Refining a minibinder against a bacterial DUF2279 protein

The starting design is a helical minibinder of 93 residues that lies against a largely hydrophobic, helical surface of a bacterial DUF2279 domain-containing protein.

The target sequence, possibly one domain of that protein: MDGWFGADKMKHFFLSAFIQSMAYSSARAAGASHDGAFVSATAATVGFGVGREIYDGRVKRAFSYKDLVWDGAGLAAGMVLVNNARR

The starting binder: SSLKKEVTKIYIKENAEFVLSDAKPAKILFGGEAAAKDYLKDLEKKIDKKIDKDKKASKKEKKKLKKRIKDSLKILYNHLKKIIKLFKKIFLN

Structure prediction before any mutation:
Amino acid sequence: MDGWFGADKMKHFFLSAFIQSMAYSSARAAGASHDGAFVSATAATVGFGVGREIYDGRVKRAFSYKDLVWDGAGLAAGMVLVNNARR
Amino acid sequence: SSLKKEVTKIYIKENAEFVLSDAKPAKILFGGEAAAKDYLKDLEKKIDKKIDKDKKASKKEKKKLKKRIKDSLKILYNHLKKIIKLFKKIFLN
């Protein structure tokens, strides 16, 4: 069942926001600048989301473009949070 | 130096294990700020223990590293609070 809303889509949104926030914080802890941490966190979040959907499509035969849309929404939320931390 | 790398590895490993778990992000969303604070306090304790046990780094180096970790955890806590508020607004209205 691949609806637009539900627990599965909520998981993608919030997990992407978590990954962005945690990757940014981890890069800053390692000594990276804001810009370096932002780029690194964005790359990690995109890589996870795309990698997860490739895995789902190839292994589970459960690819969902709607999951990618929610991954992107969560990434956008995480990017807003990270940009606000700069200030 | 070697201590900074070890501490950074712990920080990254614990957060990665957290986000890759099926259950732990939900635990924070439903447990709220208290659950987020508990996770981050436990993470800080693990890191502080690693720093305190190191015999090679100077006291000055250890203090600087503890402050960097604490500042990074503050940033993460503020982000988690905002994510939790958004979750409550969407689903608890």

The binder's first helix covers target Met22, Ser25 and Ala29, while its second reaches target Phe14 and Phe18 and makes a salt bridge to Lys11. Its long fourth helix runs along the site from target Ala29 to Met10. All structures and effects described here come from a model's predictions, not from measurement. Each round alters the template, the best design so far, and is judged against it.

Round 1 changes binder threonine 8 and tyrosine 11 to leucine. In the first helix, Thr8 rests on target Ala30, while Tyr11 lies across target Ser25, Ser26 and Ala29 and hydrogen bonds to Ser25. Predicted binding is reduced, and the template stays. Leu8 still meets Ala30, but Leu11 reaches only Ser26. Losing the broad ring is a likely cause, although the two replacements cannot be separated.

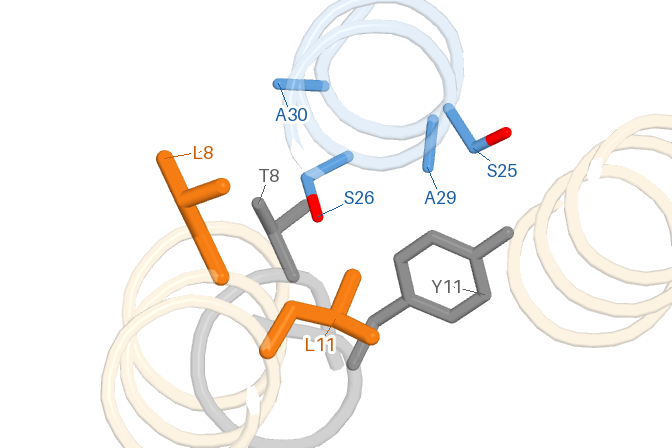
Binder threonine 8 and tyrosine 11 to leucine, with old side chains gray, new ones orange, and target Ser25, Ser26, Ala29 and Ala30 blue. Throughout, dashed lines are the polar contacts of just the one model drawn; a bond that most other predictions lack is treated as absent in the text.

Round 2 takes binder leucine 76 to glutamine in the fourth helix, where the leucine sits against target Ser21, Met22 and Ser25. This leaves predicted binding essentially unchanged, so it is not kept. Gln76 touches only Ser25, which loses its hydrogen bonds to binder Tyr11 and Ser72. A new contact between binder Ile28 and target Phe18 may offset the losses.

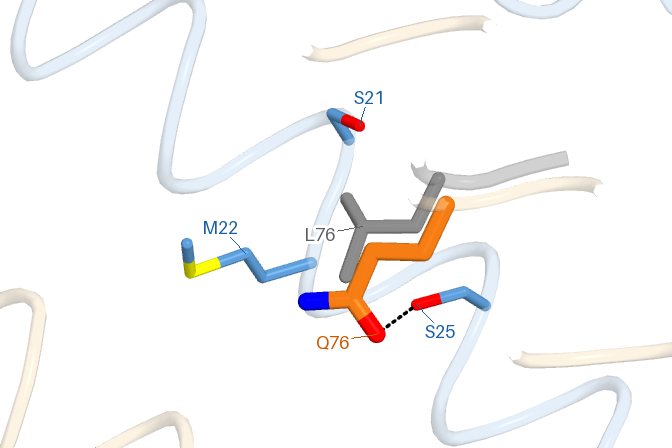
Binder leucine 76 to glutamine, beside target Ser21, Met22 and Ser25.

Round 3 pairs phenylalanine 18 to valine with tyrosine 39 to phenylalanine. Binder Phe18 leans on target Met22, which Tyr39 grazes from the third helix. Predicted binding is about the same, and neither is retained. Val18 contacts target Phe18 and Met22, Phe39 has no lasting partner, and the salt bridge to target Lys11 disappears. A smaller hydrophobic side chain seems adequate at binder position 18.

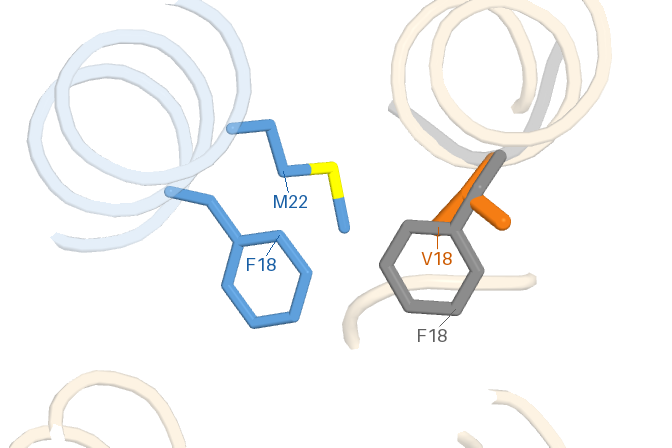
Binder phenylalanine 18 to valine, with target Phe18 and Met22.

In round 4, binder leucine 76 to isoleucine reshapes the side chain facing target Ser21, Met22 and Ser25. The result is reduced predicted binding, and leucine stays. The binder cannot be placed reliably, so contacts offer no explanation. Isoleucine branches close to the backbone, which may fit poorly in this stretch of helix.

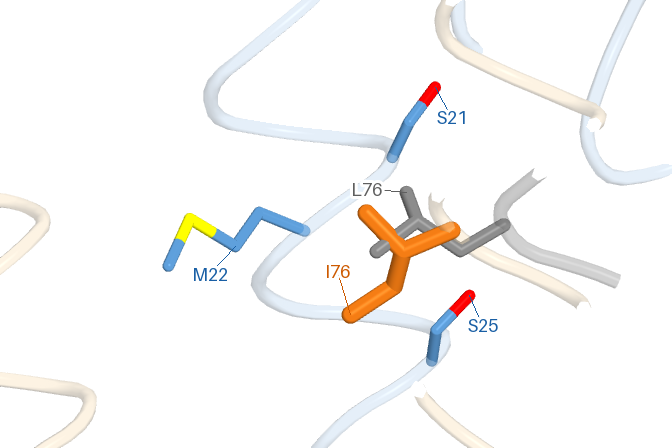
Binder leucine 76 to isoleucine, with target Ser21, Met22 and Ser25.

Round 5 changes binder isoleucine 75, which rests against target Tyr24, to valine. With predicted binding effectively unchanged, the template stands. Val75 gives up Tyr24 and only brushes target Ala85, while binder Ile28 meets target Phe18. Hydrophobic contact from position 75 appears to contribute little.

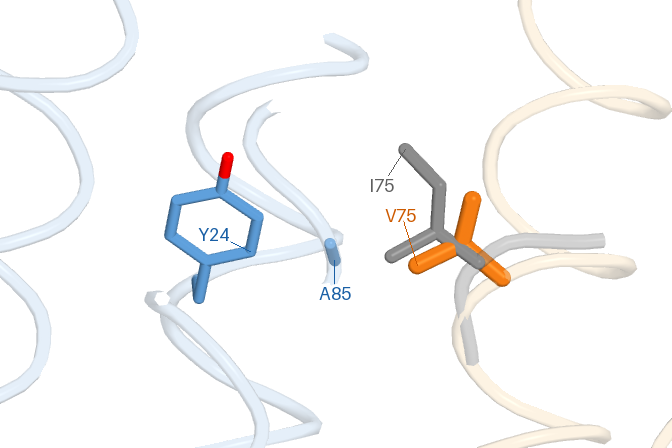
Binder isoleucine 75 to valine, near target Tyr24 and Ala85.

Round 6 combines proline 25 to glutamine with lysine 82 to serine. Binder Pro25, in the second helix, touches target Phe18, and Lys82, in the fourth, touches target Leu81. Predicted binding is improved, and both enter the template. The new residues keep the same partners, while binder Phe18, Tyr39 and Arg68 gain contacts with target Phe18, Met22 and Gly31, respectively. Removing a rigid proline may let the helices settle, but either replacement could be responsible.

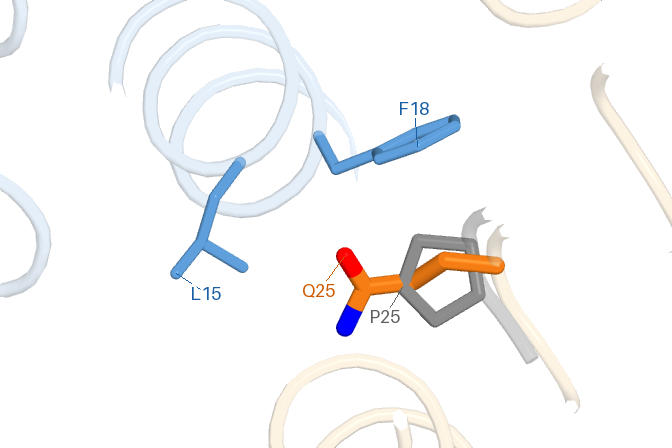
Binder proline 25 to glutamine, near target Leu15 and Phe18.

Round 7 takes binder valine 19 to leucine in the first helix, where the valine now contacts target Ile19. Predicted binding holds level, so valine remains. Leu19 spreads over target Phe18, Ile19 and Met22, a reminder that touching more residues need not make a better design.

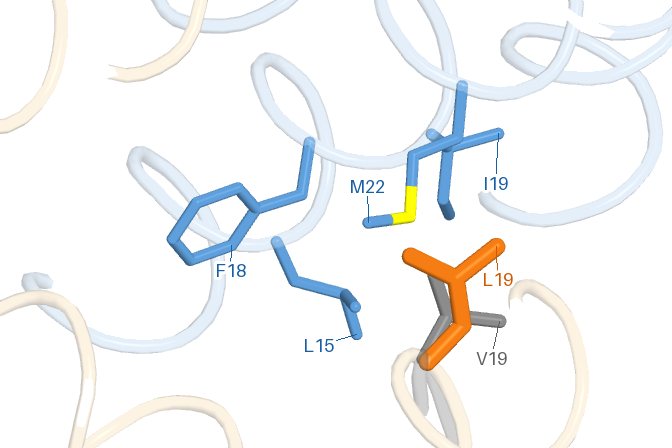
Binder valine 19 to leucine, among target Leu15, Phe18, Ile19 and Met22.

Round 8 changes binder tyrosine 39 to histidine and leucine 76 to aspartate. Both old residues touch target Met22, and Leu76 also meets Ser21 and Ser25. There is no clear change in predicted binding, and the pair is set aside. His39 makes no stable contact. Asp76 hydrogen bonds to target Ser25 as binder Tyr11 loses its hold there, so one interaction may simply substitute for another.

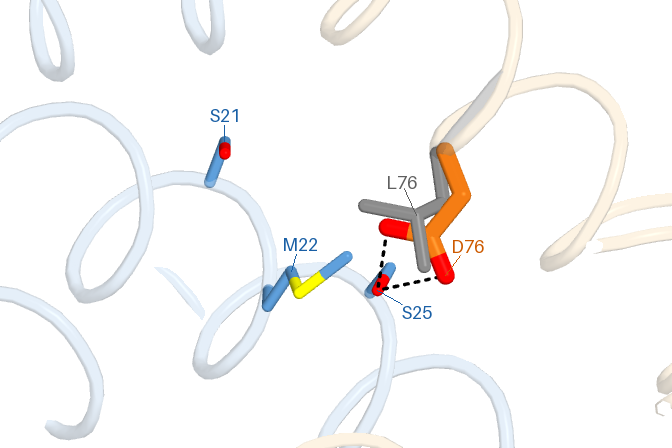
Binder leucine 76 to aspartate, facing target Ser21, Met22 and Ser25.

Round 9 makes the replacement isoleucine 75 to aspartate, at the binder position lying against target Tyr24. Improved predicted binding carries Asp75 into the template. Its carboxylate forms a salt bridge with Arg87 in a target loop. Since valine made little difference here, the benefit probably comes from charge pairing and not from a smaller side chain.

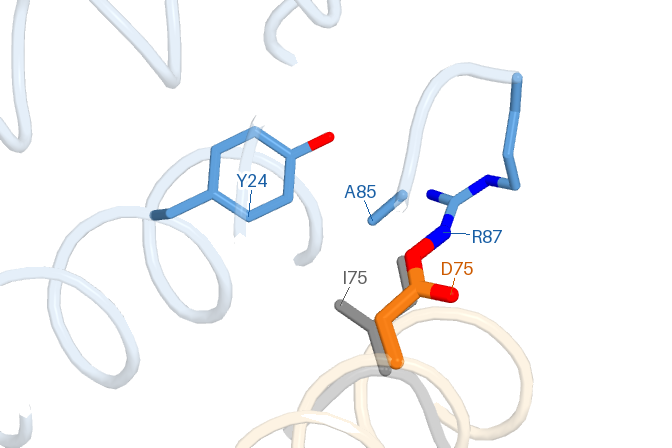
Binder isoleucine 75 to aspartate, with target Tyr24, Ala85 and Arg87.

One helical turn away, round 10 changes binder aspartate 71, in glancing contact with target Arg87, to tyrosine. Predicted binding is reduced, and the aspartate is kept. Tyr71 finds no regular partner, binder Asp75 loses its salt bridge, and binder His79 parts from target Leu81. The negative charge at position 71 may help hold Arg87 near the binder.

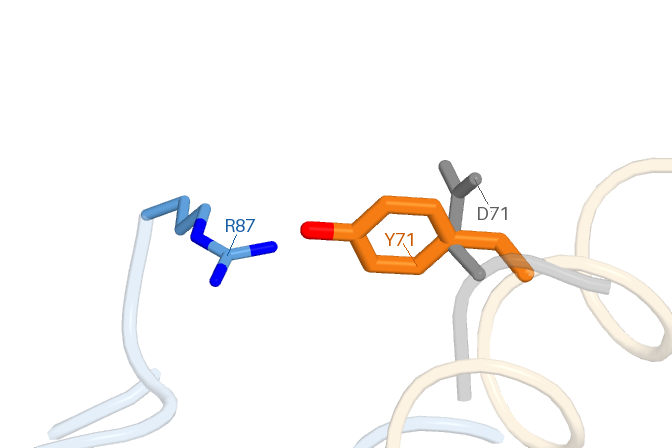
Binder aspartate 71 to tyrosine, near target Arg87.

Round 11 applies leucine 76 to glutamine to the current template, whose leucine still touches target Ser21, Met22 and Ser25. This time predicted binding is improved, and Gln76 is adopted. It again contacts Ser25 at the expense of hydrogen bonds from binder Tyr11 and Ser72, but now binder His79 gains a hydrogen bond to target Ser21, which may tip the balance. A replacement that is neutral in one template can help in another.

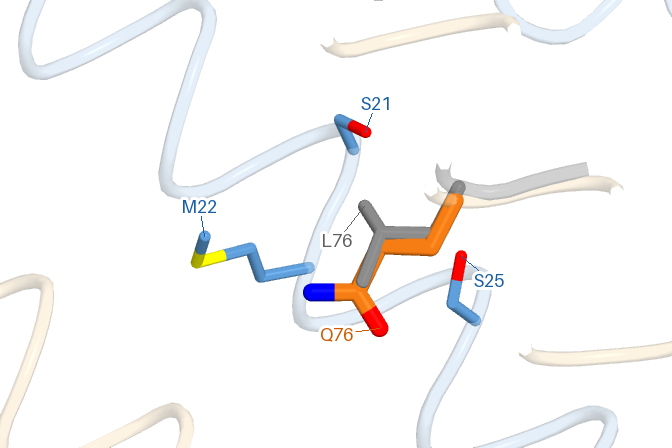
Binder leucine 76 to glutamine, alongside target Ser21, Met22 and Ser25.

Round 12 changes binder tyrosine 11 to lysine, where the ring covers target Ser25, Ser26 and Ala29. Predicted binding is sharply reduced, so Tyr11 stays. No dependable arrangement of the complex emerges. Together with round 1, this suggests that the patch of small target residues suits a flat ring better than a branched or flexible, charged chain.

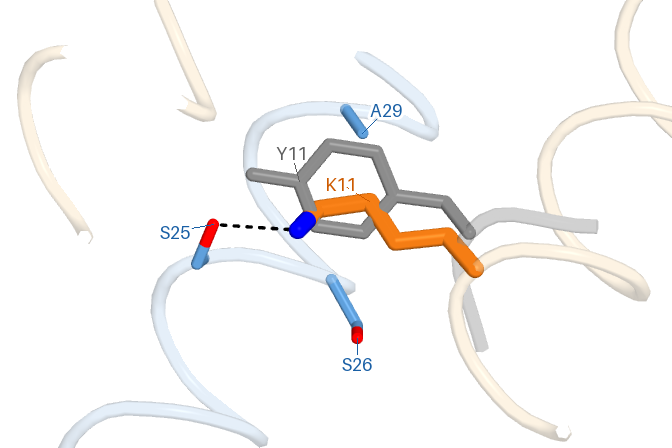
Binder tyrosine 11 to lysine, with target Ser25, Ser26 and Ala29.

Round 13 joins isoleucine 69 to phenylalanine with glutamine 76 to histidine. These binder residues rest on target Ala29 and Ser25, respectively. The pair greatly reduces predicted binding and is dropped. Phe69 keeps Ala29 and His76 touches Met22 and Ser25, but binder Val19, Arg68 and Asp75 lose packing against target Phe18, Gly31 and Arg87. Either ring might shift the binder by its bulk.

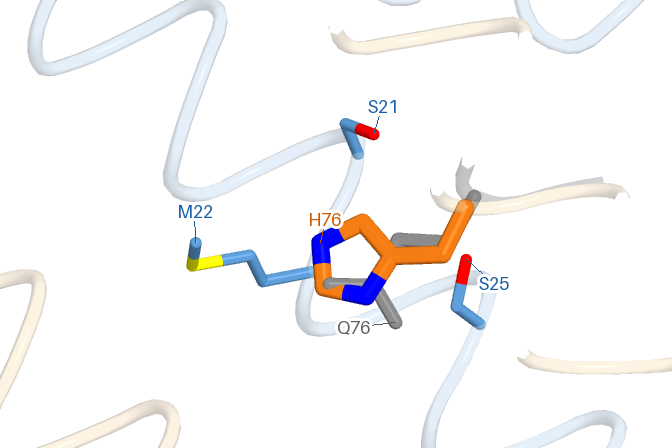
Binder glutamine 76 to histidine, beside target Ser21, Met22 and Ser25.

Round 14 takes binder histidine 79 to isoleucine. The histidine hydrogen bonds to target Ser21 and nestles among Tyr24, Leu81 and Val82. Predicted binding is much as before, and the template keeps His79. Ile79 lacks the hydrogen bond but touches target Ser21, Leu81, Val82 and Ala85, so hydrophobic contact plausibly compensates.

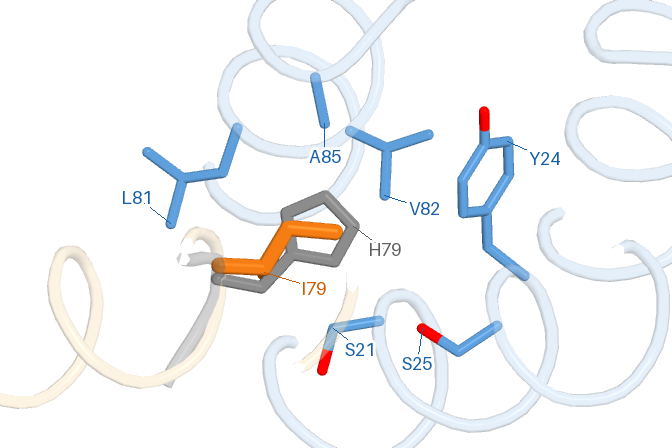
Binder histidine 79 to isoleucine, among target Ser21, Tyr24, Leu81, Val82 and Ala85.

In round 15, binder aspartate 71 to asparagine alters the side chain that skims target Arg87. Predicted binding comes out reduced, and Asp71 remains. Asn71 has no consistent contact, and binder Asp75 fits less closely against Arg87. Asparagine is similar in size but neutral, so this and the tyrosine result both point to the value of the charge.

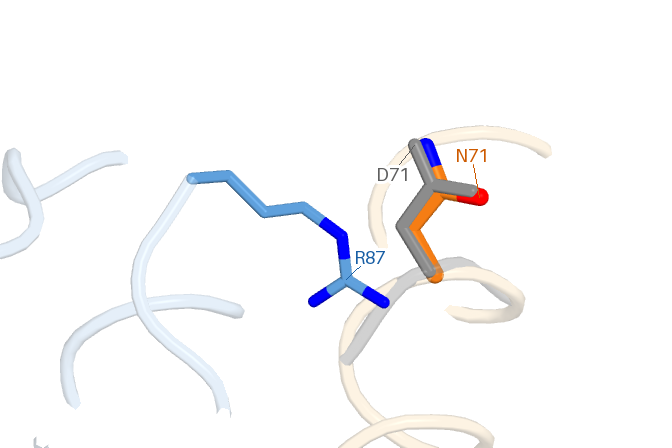
Binder aspartate 71 to asparagine, near target Arg87.

Round 16 changes binder valine 19 to leucine and serine 72 to alanine. Val19 touches target Phe18 and Ile19, while Ser72 meets target Ala29 and hydrogen bonds to the backbone of Ser25. Together they reduce predicted binding, and neither is kept. Leu19 adds target Met22, Ala72 touches Arg28 and Ala29 without the hydrogen bond, and binder Asp75 loses its salt bridge. Leu19 was neutral in an earlier template, which makes the missing hydroxyl the likelier, though unproven, cause.

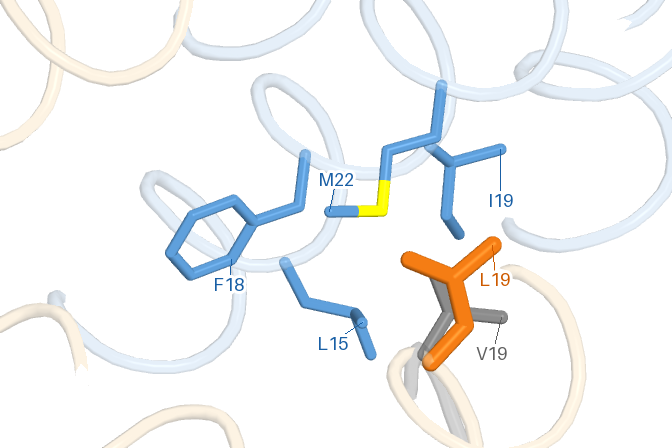
Binder valine 19 to leucine, with target Leu15, Phe18, Ile19 and Met22.

Round 17 makes the single replacement serine 72 to glycine, removing the binder side chain that engages target Ser25 and Ala29. Predicted binding is strongly reduced, leaving the template as it is. Gly72 makes no sustained contact, and binder His79 loses target Leu81. The lost hydrogen bond and glycine's tendency to loosen helices probably both contribute.

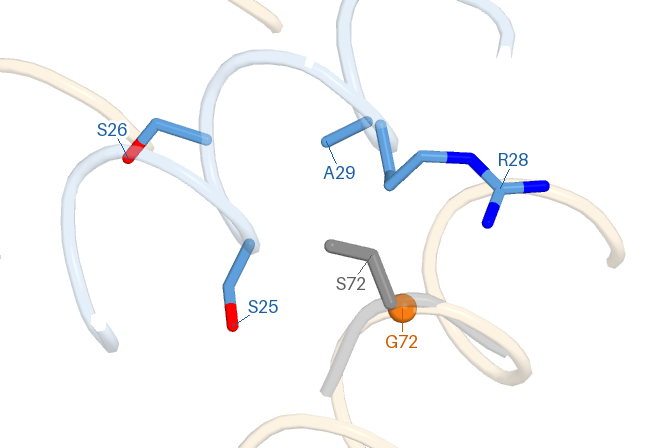
Binder serine 72 to glycine, near target Ser25, Ser26, Arg28 and Ala29.

Round 18 changes binder lysine 41 to serine in the third helix, where the lysine has no persistent contact with the target. Predicted binding is improved, and Ser41 joins the template. The serine does not engage the target either, so the contacts leave this gain unexplained.

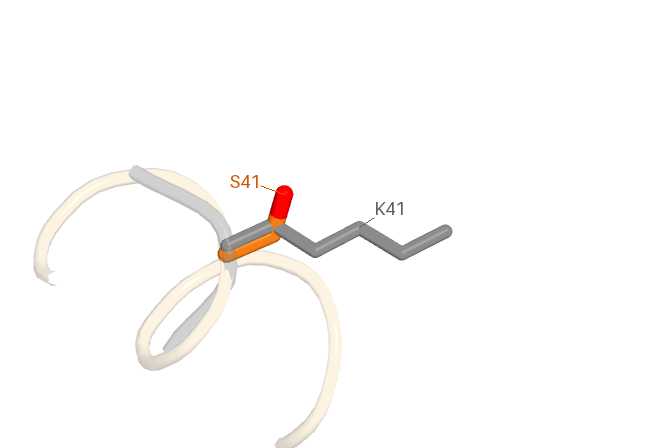
Binder lysine 41 to serine, with no target residue close enough to be drawn.

The best design overall carries proline 25 to glutamine, lysine 41 to serine, isoleucine 75 to aspartate, leucine 76 to glutamine and lysine 82 to serine. Its predicted binding is greatly improved over the start, and its interface is modelled with confidence.

Its sequence: SSLKKEVTKIYIKENAEFVLSDAKQAKILFGGEAAAKDYLSDLEKKIDKKIDKDKKASKKEKKKLKKRIKDSLKDQYNHLKSIIKLFKKIFLN

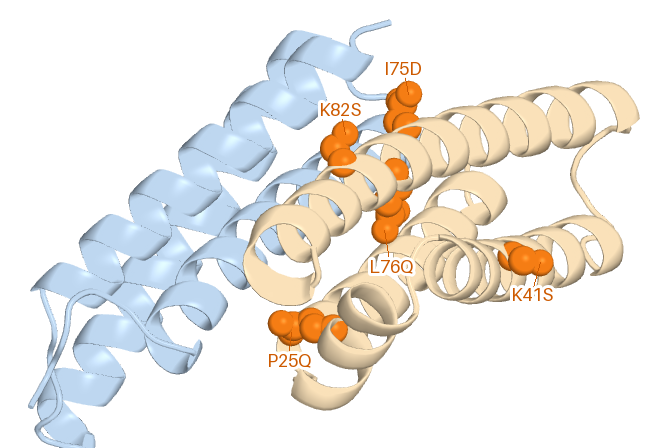
The whole final complex, with the target pale blue, the binder pale orange and side chains that differ from the start as orange spheres.

Against this target, the predictions favor a binder with hydrophobic cover at one end of the site and well-placed polar groups toward the other. Binder Leu29, Leu80, Ile83, Leu86, Phe87 and Phe91 cover the region around target Phe13, Phe14 and Phe18, though none is varied here. Around target Ser25, the preferred binder residues are a tyrosine at 11, a hydrogen-bonding serine at 72 and, depending on the template, a glutamine at 76. Aspartates at 71 and 75 suit target Arg87, and both form salt bridges with it in the final design. Binder Gln25 and Ser82 are favored as a pair, and Ser41 for no evident reason, while positions 18, 19 and 79 tolerate the hydrophobic alternatives tried. The predictions weigh against removing the ring at 11, the charge at 71 or the hydroxyl at 72, against isoleucine at 76, and against adding rings at 69 and 76 together.